# Side-chain choices in a minibinder against an acyl-CoA thioester hydrolase

The target, an acyl-CoA thioester hydrolase from Ruminobacter: MSHLYTFESHQKVQFYDCDPMGVVWHGNYLKYLEVARGEFLDFIGYGYRRIRDDGNFFPIVDERMKYLHSLRLGDEFTVVVYLDEYVNRLVHSFEIIRDGEICVKAKTVQVCLPVSGSELSFFMPQGFVNAVEALPGVSEKAGA

The starting design, a 64-residue minibinder: QPKFPLTAKQWKRLIKSAERIAESVGSPVDDDSFKFTLDVGGQKFRGPYKELLEFLEEQARAQQ

Modelled complex:
Amino acid sequence: MSHLYTFESHQKVQFYDCDPMGVVWHGNYLKYLEVARGEFLDFIGYGYRRIRDDGNFFPIVDERMKYLHSLRLGDEFTVVVYLDEYVNRLVHSFEIIRDGEICVKAKTVQVCLPVSGSELSFFMPQGFVNAVEALPGVSEKAGA
Amino acid sequence: QPKFPLTAKQWKRLIKSAERIAESVGSPVDDDSFKFTLDVGGQKFRGPYKELLEFLEEQARAQQ
Repeated sequence: MSHLYTFESHQKVQFYDCDPMGVVWHGNYLKYLEVARGEFLDFIGYGYRRIRDDGNFFPIVDERMKYLHSLRLGDEFTVVVYLDEYVNRLVHSFEIIRDGEICVKAKTVQVCLPVSGSELSFFMPQGFVNAVEALPGVSEKAGA
Repeated sequence: QPKFPLTAKQWKRLIKSAERIAESVGSPVDDDSFKFTLDVGGQKFRGPYKELLEFLEEQARAQQ
């Protein structure tokens, strides 16, 4: 695997995530990814509050989902967040795992958009890059 | 961010990065409606994707 870092978010299916049969509606899987990514970014000290405070927005510009097995009301699951790129794009891969079974695979791509305009920044903010590179092993795996 | 001045190889890697960003946002080379900003060692660029590529290619050539 060529992932730069691995982070785990532990979550549980809520009543309001489900259809009347107790099965998670497919659109709510995006919320699980969002929670996990937010936890990871908070963990490195560069969460969405800091992104905004530094004058930036990280819009999702590409998103891919594979739904392999349904989650149901009350299921506990882990969202595994893999960091894949961070210098020019923020790229994450995800696996949602219940009882050792991979239920969802996903990938998201974000870019940096300064809030002052409609122009994309070619580089992610330096503070963000520094925060990521403070994680053990990331600089070595990136081949910088 | 890479340290300035950049080698020709480093400039060529930035061209590849620009292509990846453009692919991600769906911006074709000739689309002037989408703009980018870049700051490398105090050199600043602002403009559409086509001009970004031209800027990066010129920098790479100048360092050969």

The site centred on a target loop running from Glu119 to Phe123, which offered an acidic side chain, backbone hydrogen-bonding groups and the hydrophobic Leu120, Phe122 and Phe123. Nearby lay the target's Val87, Asn88 and Arg89 in another loop, and its Val61 on a strand. The binder met this surface mainly with its first helix and first strand.

All structures and binding outcomes here came from prediction, not measurement. Each candidate was compared with the parent sequence, meaning the best design up to that point, and every substitution was in the binder.

## 1. Ala18Ile/Lys35Glu

With Ala18Ile/Lys35Glu, the predicted interaction was undermined. Ala18, in the first helix, had rested against the target's Phe122, while the loop residue Lys35 had touched the target's Glu119 and shared a backbone hydrogen bond with its Leu120. The candidate could not be placed reliably. Isoleucine may have crowded the ring, or glutamate may have repelled the neighbouring acid. Neither was kept.

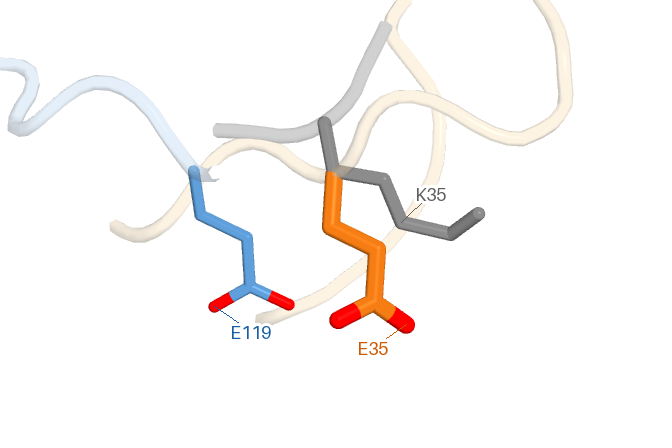
Lys35Glu beside the target's Glu119, with the old side chain in gray, the new one in orange and the target in blue. These views use one predicted model apiece and draw its polar contacts as dashes; the text counts only contacts that most of the models share.

## 2. Leu38Tyr/Arg46Asn

The computed consequence of Leu38Tyr/Arg46Asn was a loss in complex formation. Leu38, on the first strand, had contacted the target's Phe122 and Phe123, and Arg46, on the second, had formed a salt bridge with its Glu119. No dependable binding arrangement emerged. Tyrosine's bulk and asparagine's lack of charge were both plausible causes, and the parent sequence stood.

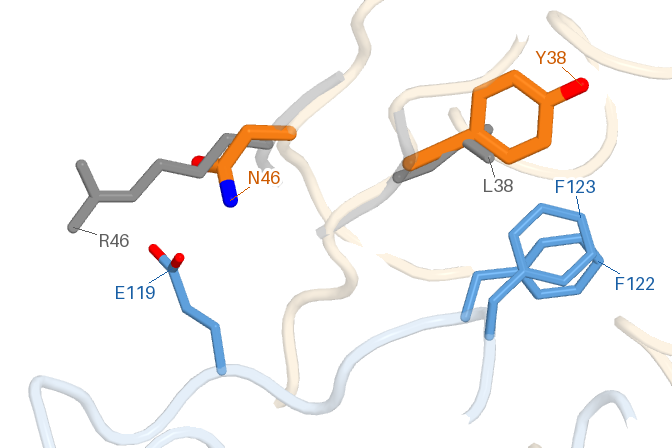
Leu38Tyr/Arg46Asn with the target's Glu119, Phe122 and Phe123.

## 3. Gln1Leu/Leu52Ile

Gln1Leu/Leu52Ile made for a worse predicted binder and was dropped. The terminal Gln1 had touched the target's Phe123 and made a backbone hydrogen bond to its Gln126. Leu52 had reached from the second helix to the target's Phe122. The candidate's position was uncertain, so its contacts offered no explanation.

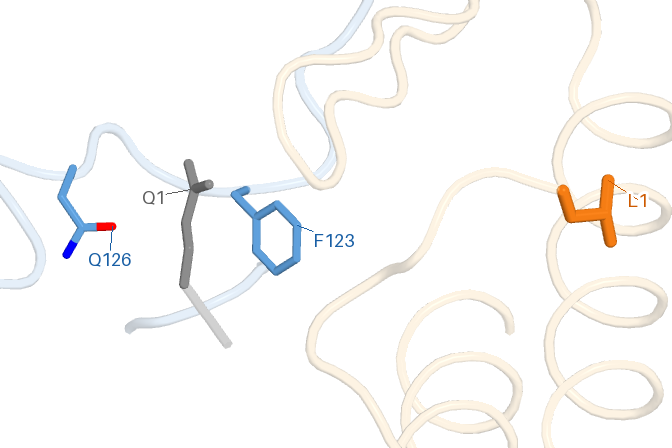
Gln1Leu with the target's Phe123 and Gln126.

## 4. Lys12Glu/Val25Leu

Once Lys12Glu/Val25Leu was made, the modelled interaction was greatly strengthened. Both positions lay in the first helix, but residue 12 had no persistent target contact before or after. Val25 had touched the target's Val61, and the longer leucine reached its Leu120 as well. Ser24 also gained contact with the target's Val109, while Pro2 left its Phe123. Better hydrophobic filling at position 25 seemed the likelier cause, although the charge reversal was not tested separately. This candidate became the parent sequence.

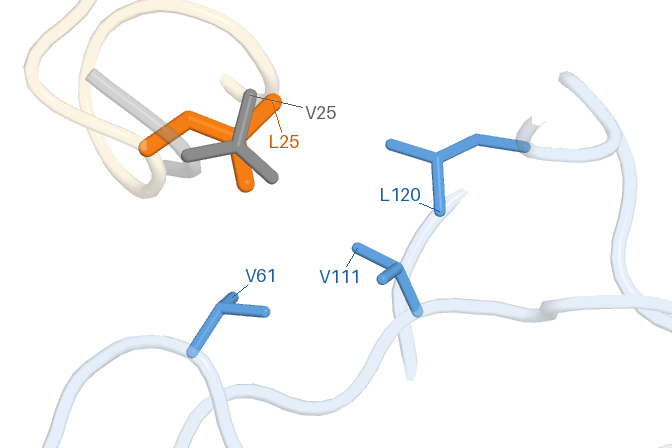
Val25Leu with the target's Val61, Val111 and Leu120.

## 5. Ser24Tyr/Lys35Gln

For Ser24Tyr/Lys35Gln, binding was expected to fall sharply. Ser24, in the first helix, had hydrogen-bonded to the target's Arg89 and sat against its Val109. Lys35 had lain beside the target's Glu119. No convincing complex was found, perhaps because tyrosine could not fit where serine had, although glutamine also removed a positive charge near an acid. The pair was discarded.

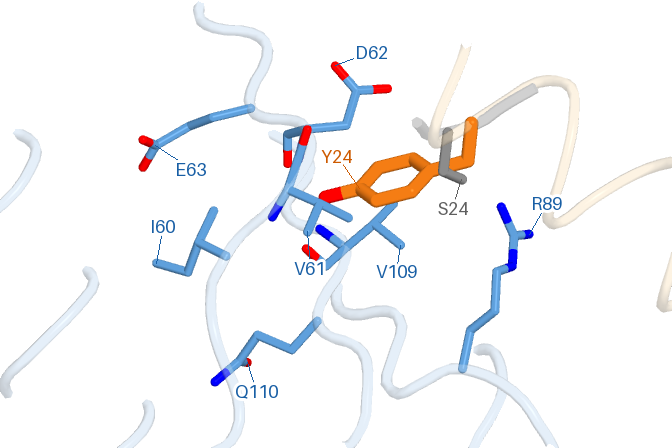
Ser24Tyr amid target residues including Val61, Asp62, Arg89 and Val109.

## 6. Arg20His/Leu25Ile

Owing to Arg20His/Leu25Ile, the predicted interaction was severely weakened, and the parent sequence stayed. In the first helix, histidine preserved Arg20's packing and backbone hydrogen bond with the target's Arg89 while removing a close pairing of positive charges. Ile25 still touched the target's Val61 but missed its Leu120. Isoleucine, like the original valine, branches next to the backbone, which suggested that leucine's shape mattered here. Histidine could also have contributed to the loss.

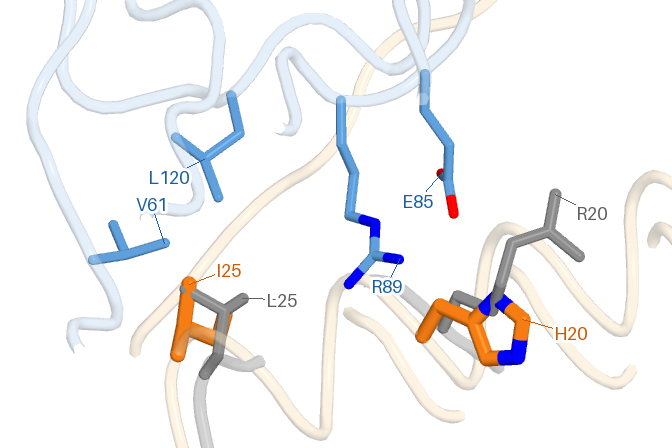
Arg20His/Leu25Ile with the target's Val61, Glu85, Arg89 and Leu120.

## 7. Phe36Leu/Thr37Leu

Phe36Leu/Thr37Leu brought a large loss in computed complex formation and was not kept. On the first strand, Phe36 had leaned on the target's Leu120, while Thr37 had touched its Glu119 and paired backbone to backbone with its Leu120 and Phe122. The candidate had no trustworthy placement. Backbone bonds still depend on local shape, so replacing strand-favoring side chains may have disturbed the pairing.

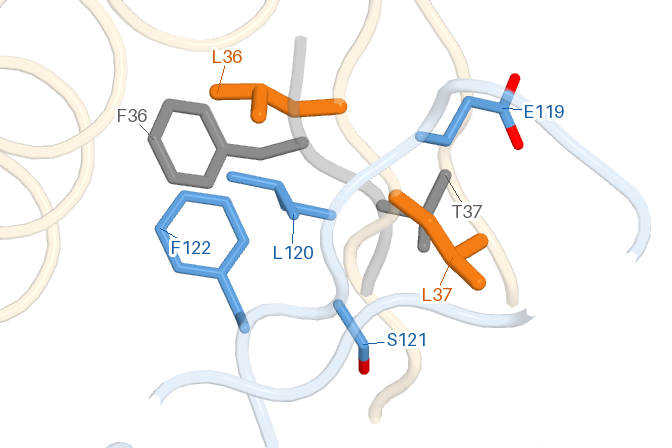
Phe36Leu/Thr37Leu along the target's Glu119, Leu120, Ser121 and Phe122.

## 8. Ile21Phe/Ala60Val

Ile21Phe/Ala60Val made for an essentially unchanged binder in the prediction. Ile21, in the first helix, had contacted the target's Asn88, Arg89 and Phe122, and phenylalanine added its Val111 and Leu120. Position 60, in the second helix, made no lasting target contact either way. Gln1 gained packing against the target's Gln126, while Arg20 lost packing against its Arg89. Broader contact thus brought no clear benefit, and the parent sequence was retained.

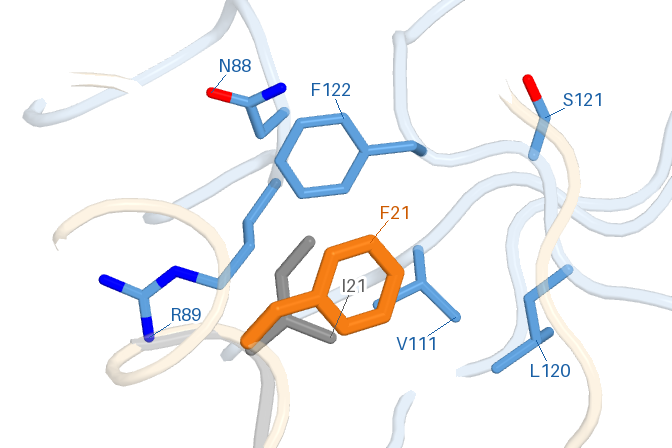
Ile21Phe amid target residues including Asn88, Arg89, Val111, Leu120 and Phe122.

## 9. Phe34Met/Arg46Phe

After Phe34Met/Arg46Phe, the modelled interaction was weaker. The loop residue Phe34 had only grazed the target's Leu120, whereas methionine settled against it, and Thr37 gained contact with the target's Ser121. Phe46 still touched the target's Glu119 but could not form arginine's salt bridge. Losing that charge pair probably outweighed the added packing. Both substitutions were set aside.

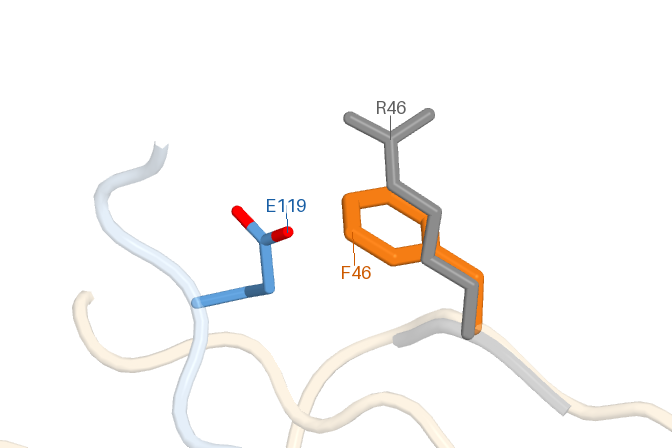
Arg46Phe beside the target's Glu119.

## 10. Leu38Ile/Leu52Gln

For Leu38Ile/Leu52Gln, predicted binding fell steeply. Both leucines had met the target's Phe122, and Leu38 its Phe123 too. The new complex was too uncertain to interpret. Glutamine may have been too polar for this aromatic patch, or isoleucine the wrong shape, and neither went forward.

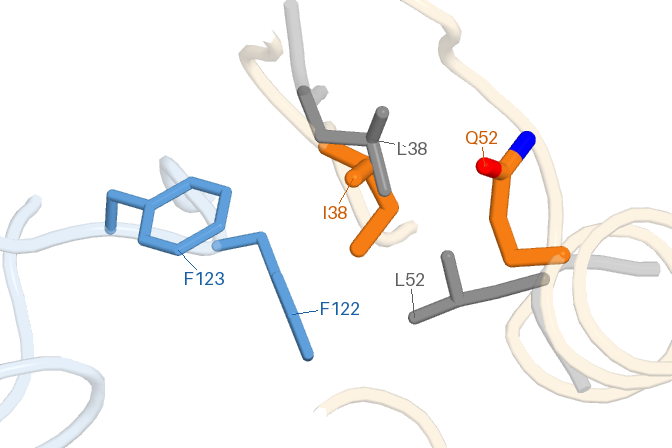
Leu38Ile/Leu52Gln with the target's Phe122 and Phe123.

## 11. Ile21Thr/Thr37Tyr

With Ile21Thr/Thr37Tyr, the computed interaction was badly undermined. Ile21 had spanned the target's Asn88, Arg89 and Phe122, and Thr37 had bonded to the target loop's backbone. No reliable arrangement remained. The smaller, more polar threonine may have left a gap at position 21, while tyrosine may have obstructed the pairing. The parent sequence stood.

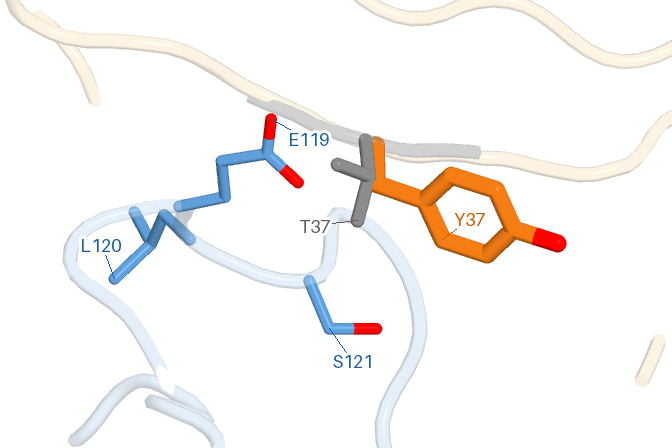
Thr37Tyr with the target's Glu119, Leu120 and Ser121.

## 12. Arg20Asn/Ser24Tyr

The predicted consequence of Arg20Asn/Ser24Tyr was a large loss in complex formation. Both original helix residues had hydrogen-bonded to the target's Arg89, in Arg20's case through a backbone bond. The candidate could not be positioned with confidence and was dropped. This second setback with Tyr24 supported the idea of limited room there, although neither candidate isolated it.

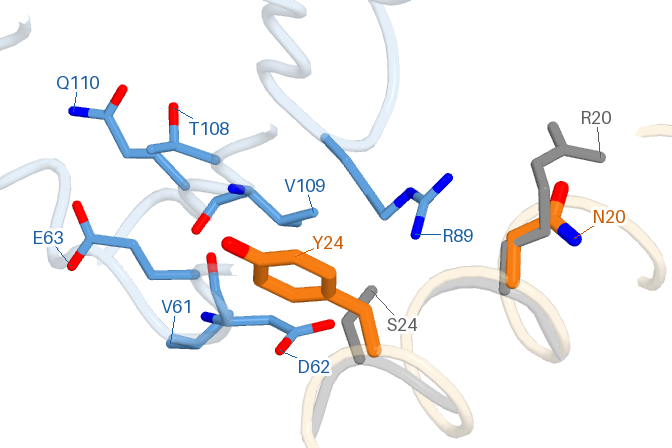
Arg20Asn/Ser24Tyr amid target residues including Val61, Asp62, Arg89 and Val109.

## 13. Val40Ser/Arg46Lys

Val40Ser/Arg46Lys made for a poorer predicted binder and was not adopted. Ser40, on the first strand, touched the target's Phe123 as valine had, and Lys46 kept the salt bridge to its Glu119. Pro2 and Leu56 even gained contacts with the target's Phe123 and Phe122, respectively. The contacts did not explain the decline, though serine offers an aromatic ring less hydrophobic surface than valine does.

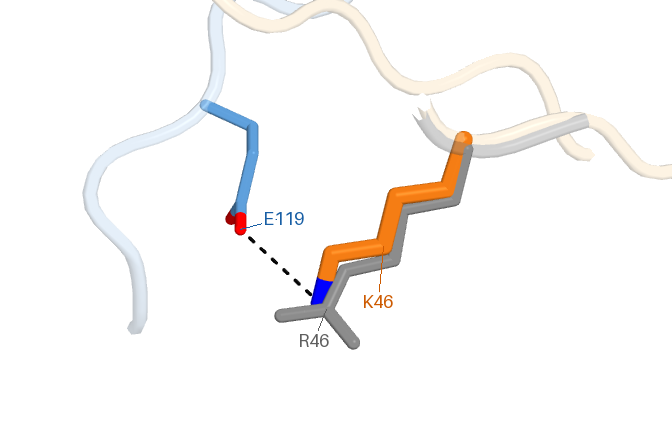
Arg46Lys beside the target's Glu119.

## 14. Leu14Tyr/Phe36Met

Once Leu14Tyr/Phe36Met was made, the modelled interaction was far weaker. In the first helix, Tyr14 kept leucine's contacts with the target's Phe122 and Phe123 and added its Val87 and Asn88. Met36 kept the target's Leu120 and added its Phe122.

Other contacts shifted too. Ile21 exchanged the target's Asn88 and Phe122 for its Val111, Ser17 gained a hydrogen bond to the target's Arg89 as Arg20 lost its own, and Pro2 regained the target's Phe123. The larger tyrosine may have nudged the helix into a poorer fit. The parent sequence was kept.

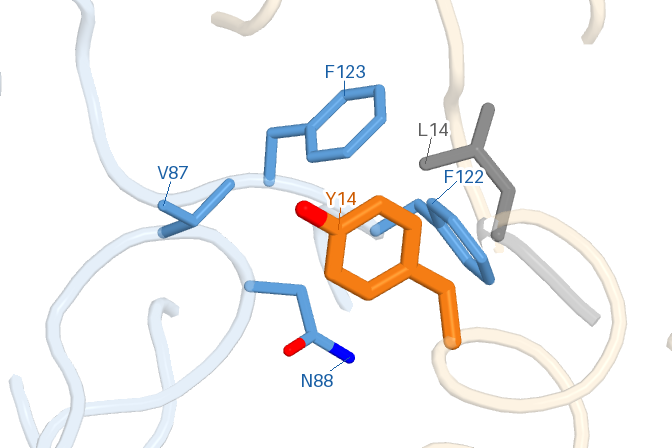
Leu14Tyr with the target's Val87, Asn88, Phe122 and Phe123.

## 15. Ala18Val/Arg20Phe

For Ala18Val/Arg20Phe, binding was expected to drop greatly. Ala18 had sat against the target's Phe122 and Arg20 against its Arg89, but the candidate yielded no credible placement and was discarded. As with isoleucine earlier, a branched residue at position 18 may have been too large, though Phe20 could have shared the blame.

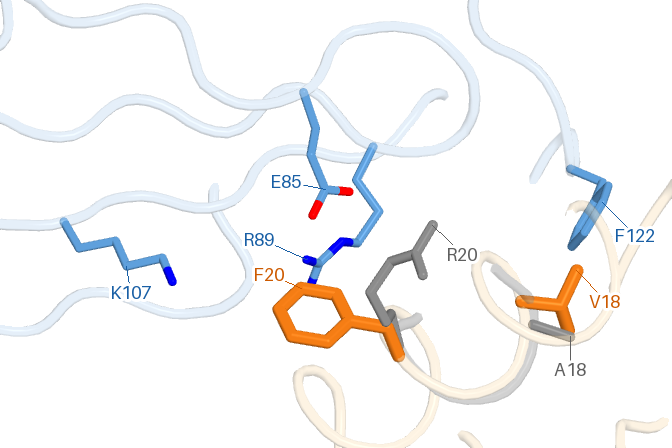
Ala18Val/Arg20Phe with the target's Glu85, Arg89, Lys107 and Phe122.

## 16. Ile21Trp/Arg46Gly

Owing to Ile21Trp/Arg46Gly, the predicted interaction was much diminished. Ile21 had fitted between the target's two loops, and Arg46 had paired with its Glu119. The new contacts could not be established. Glycine removed the charged side chain and may have loosened the strand, while tryptophan may have overfilled a space that had accepted phenylalanine. Neither was retained.

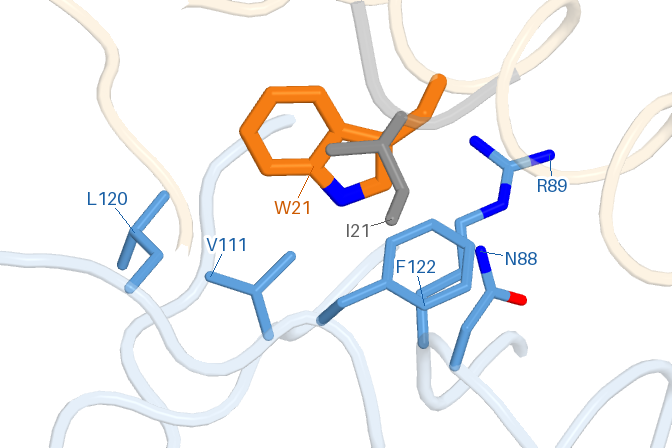
Ile21Trp with the target's Asn88, Arg89, Val111, Leu120 and Phe122.

## 17. Ser17Met/Ile21Leu

The computed consequence of Ser17Met/Ile21Leu was a large gain in complex formation. Ser17, in the first helix, had touched and hydrogen-bonded to the target's Asn88. Methionine lay across the target's Val87, Asn88 and Phe122, with a backbone hydrogen bond to Asn88. Leu21 gave up the target's Asn88, kept its Arg89 and Phe122, and added its Val111 and Leu120.

Arg20 lost its packing and backbone bond with the target's Arg89, and Ser24 left the target's Val109. Better hydrophobic coverage plausibly outweighed these losses, though neither substitution could be credited alone. Both were carried forward.

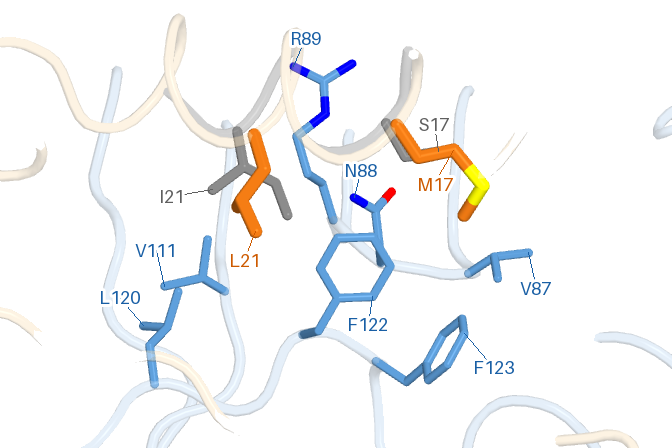
Ser17Met/Ile21Leu amid target residues including Val87, Asn88, Val111, Leu120 and Phe122.

## What the target wants from a binder

The best design overall carried Lys12Glu/Ser17Met/Ile21Leu/Val25Leu. It had a confidently modelled interface and was predicted to bind far better than the starting design.

Its sequence: QPKFPLTAKQWERLIKMAERLAESLGSPVDDDSFKFTLDVGGQKFRGPYKELLEFLEEQARAQQ

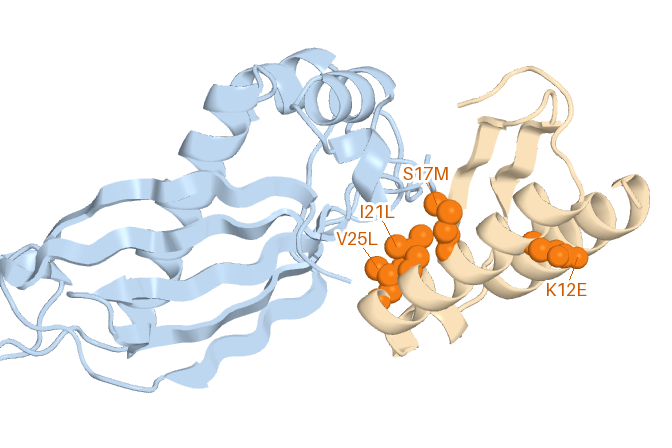
The final complex, with the target in pale blue, the binder in pale orange and the side chains that differ from the start as orange spheres.

The predictions favored a hydrophobic face on the binder's first helix, with Met17, Leu21 and Leu25 together covering the target's Val61, Val87, Val111, Leu120 and Phe122. They also favored keeping the aliphatic Leu14, Leu38, Val40 and Leu52 around the target's Phe122 and Phe123, and Phe36 against its Leu120. Small residues appeared to suit positions 18 and 24, with alanine against the target's Phe122 and serine bonded to its Arg89. Further polar anchors were the backbone pairing of Lys35 and Thr37 with the target loop, and Arg46's salt bridge to the target's Glu119.

The predictions disfavored candidates with extra bulk at binder positions 14, 18, 24, 37 or 38, branching next to the backbone at 25, polar residues at 21, 40 or 52, tryptophan at 21, or replacements for Lys35, Phe36 or Arg46. Because substitutions always came in pairs, each of these preferences remained an inference. Added contacts alone did not ensure better predicted binding, which seemed to depend on side chains that fitted the available space.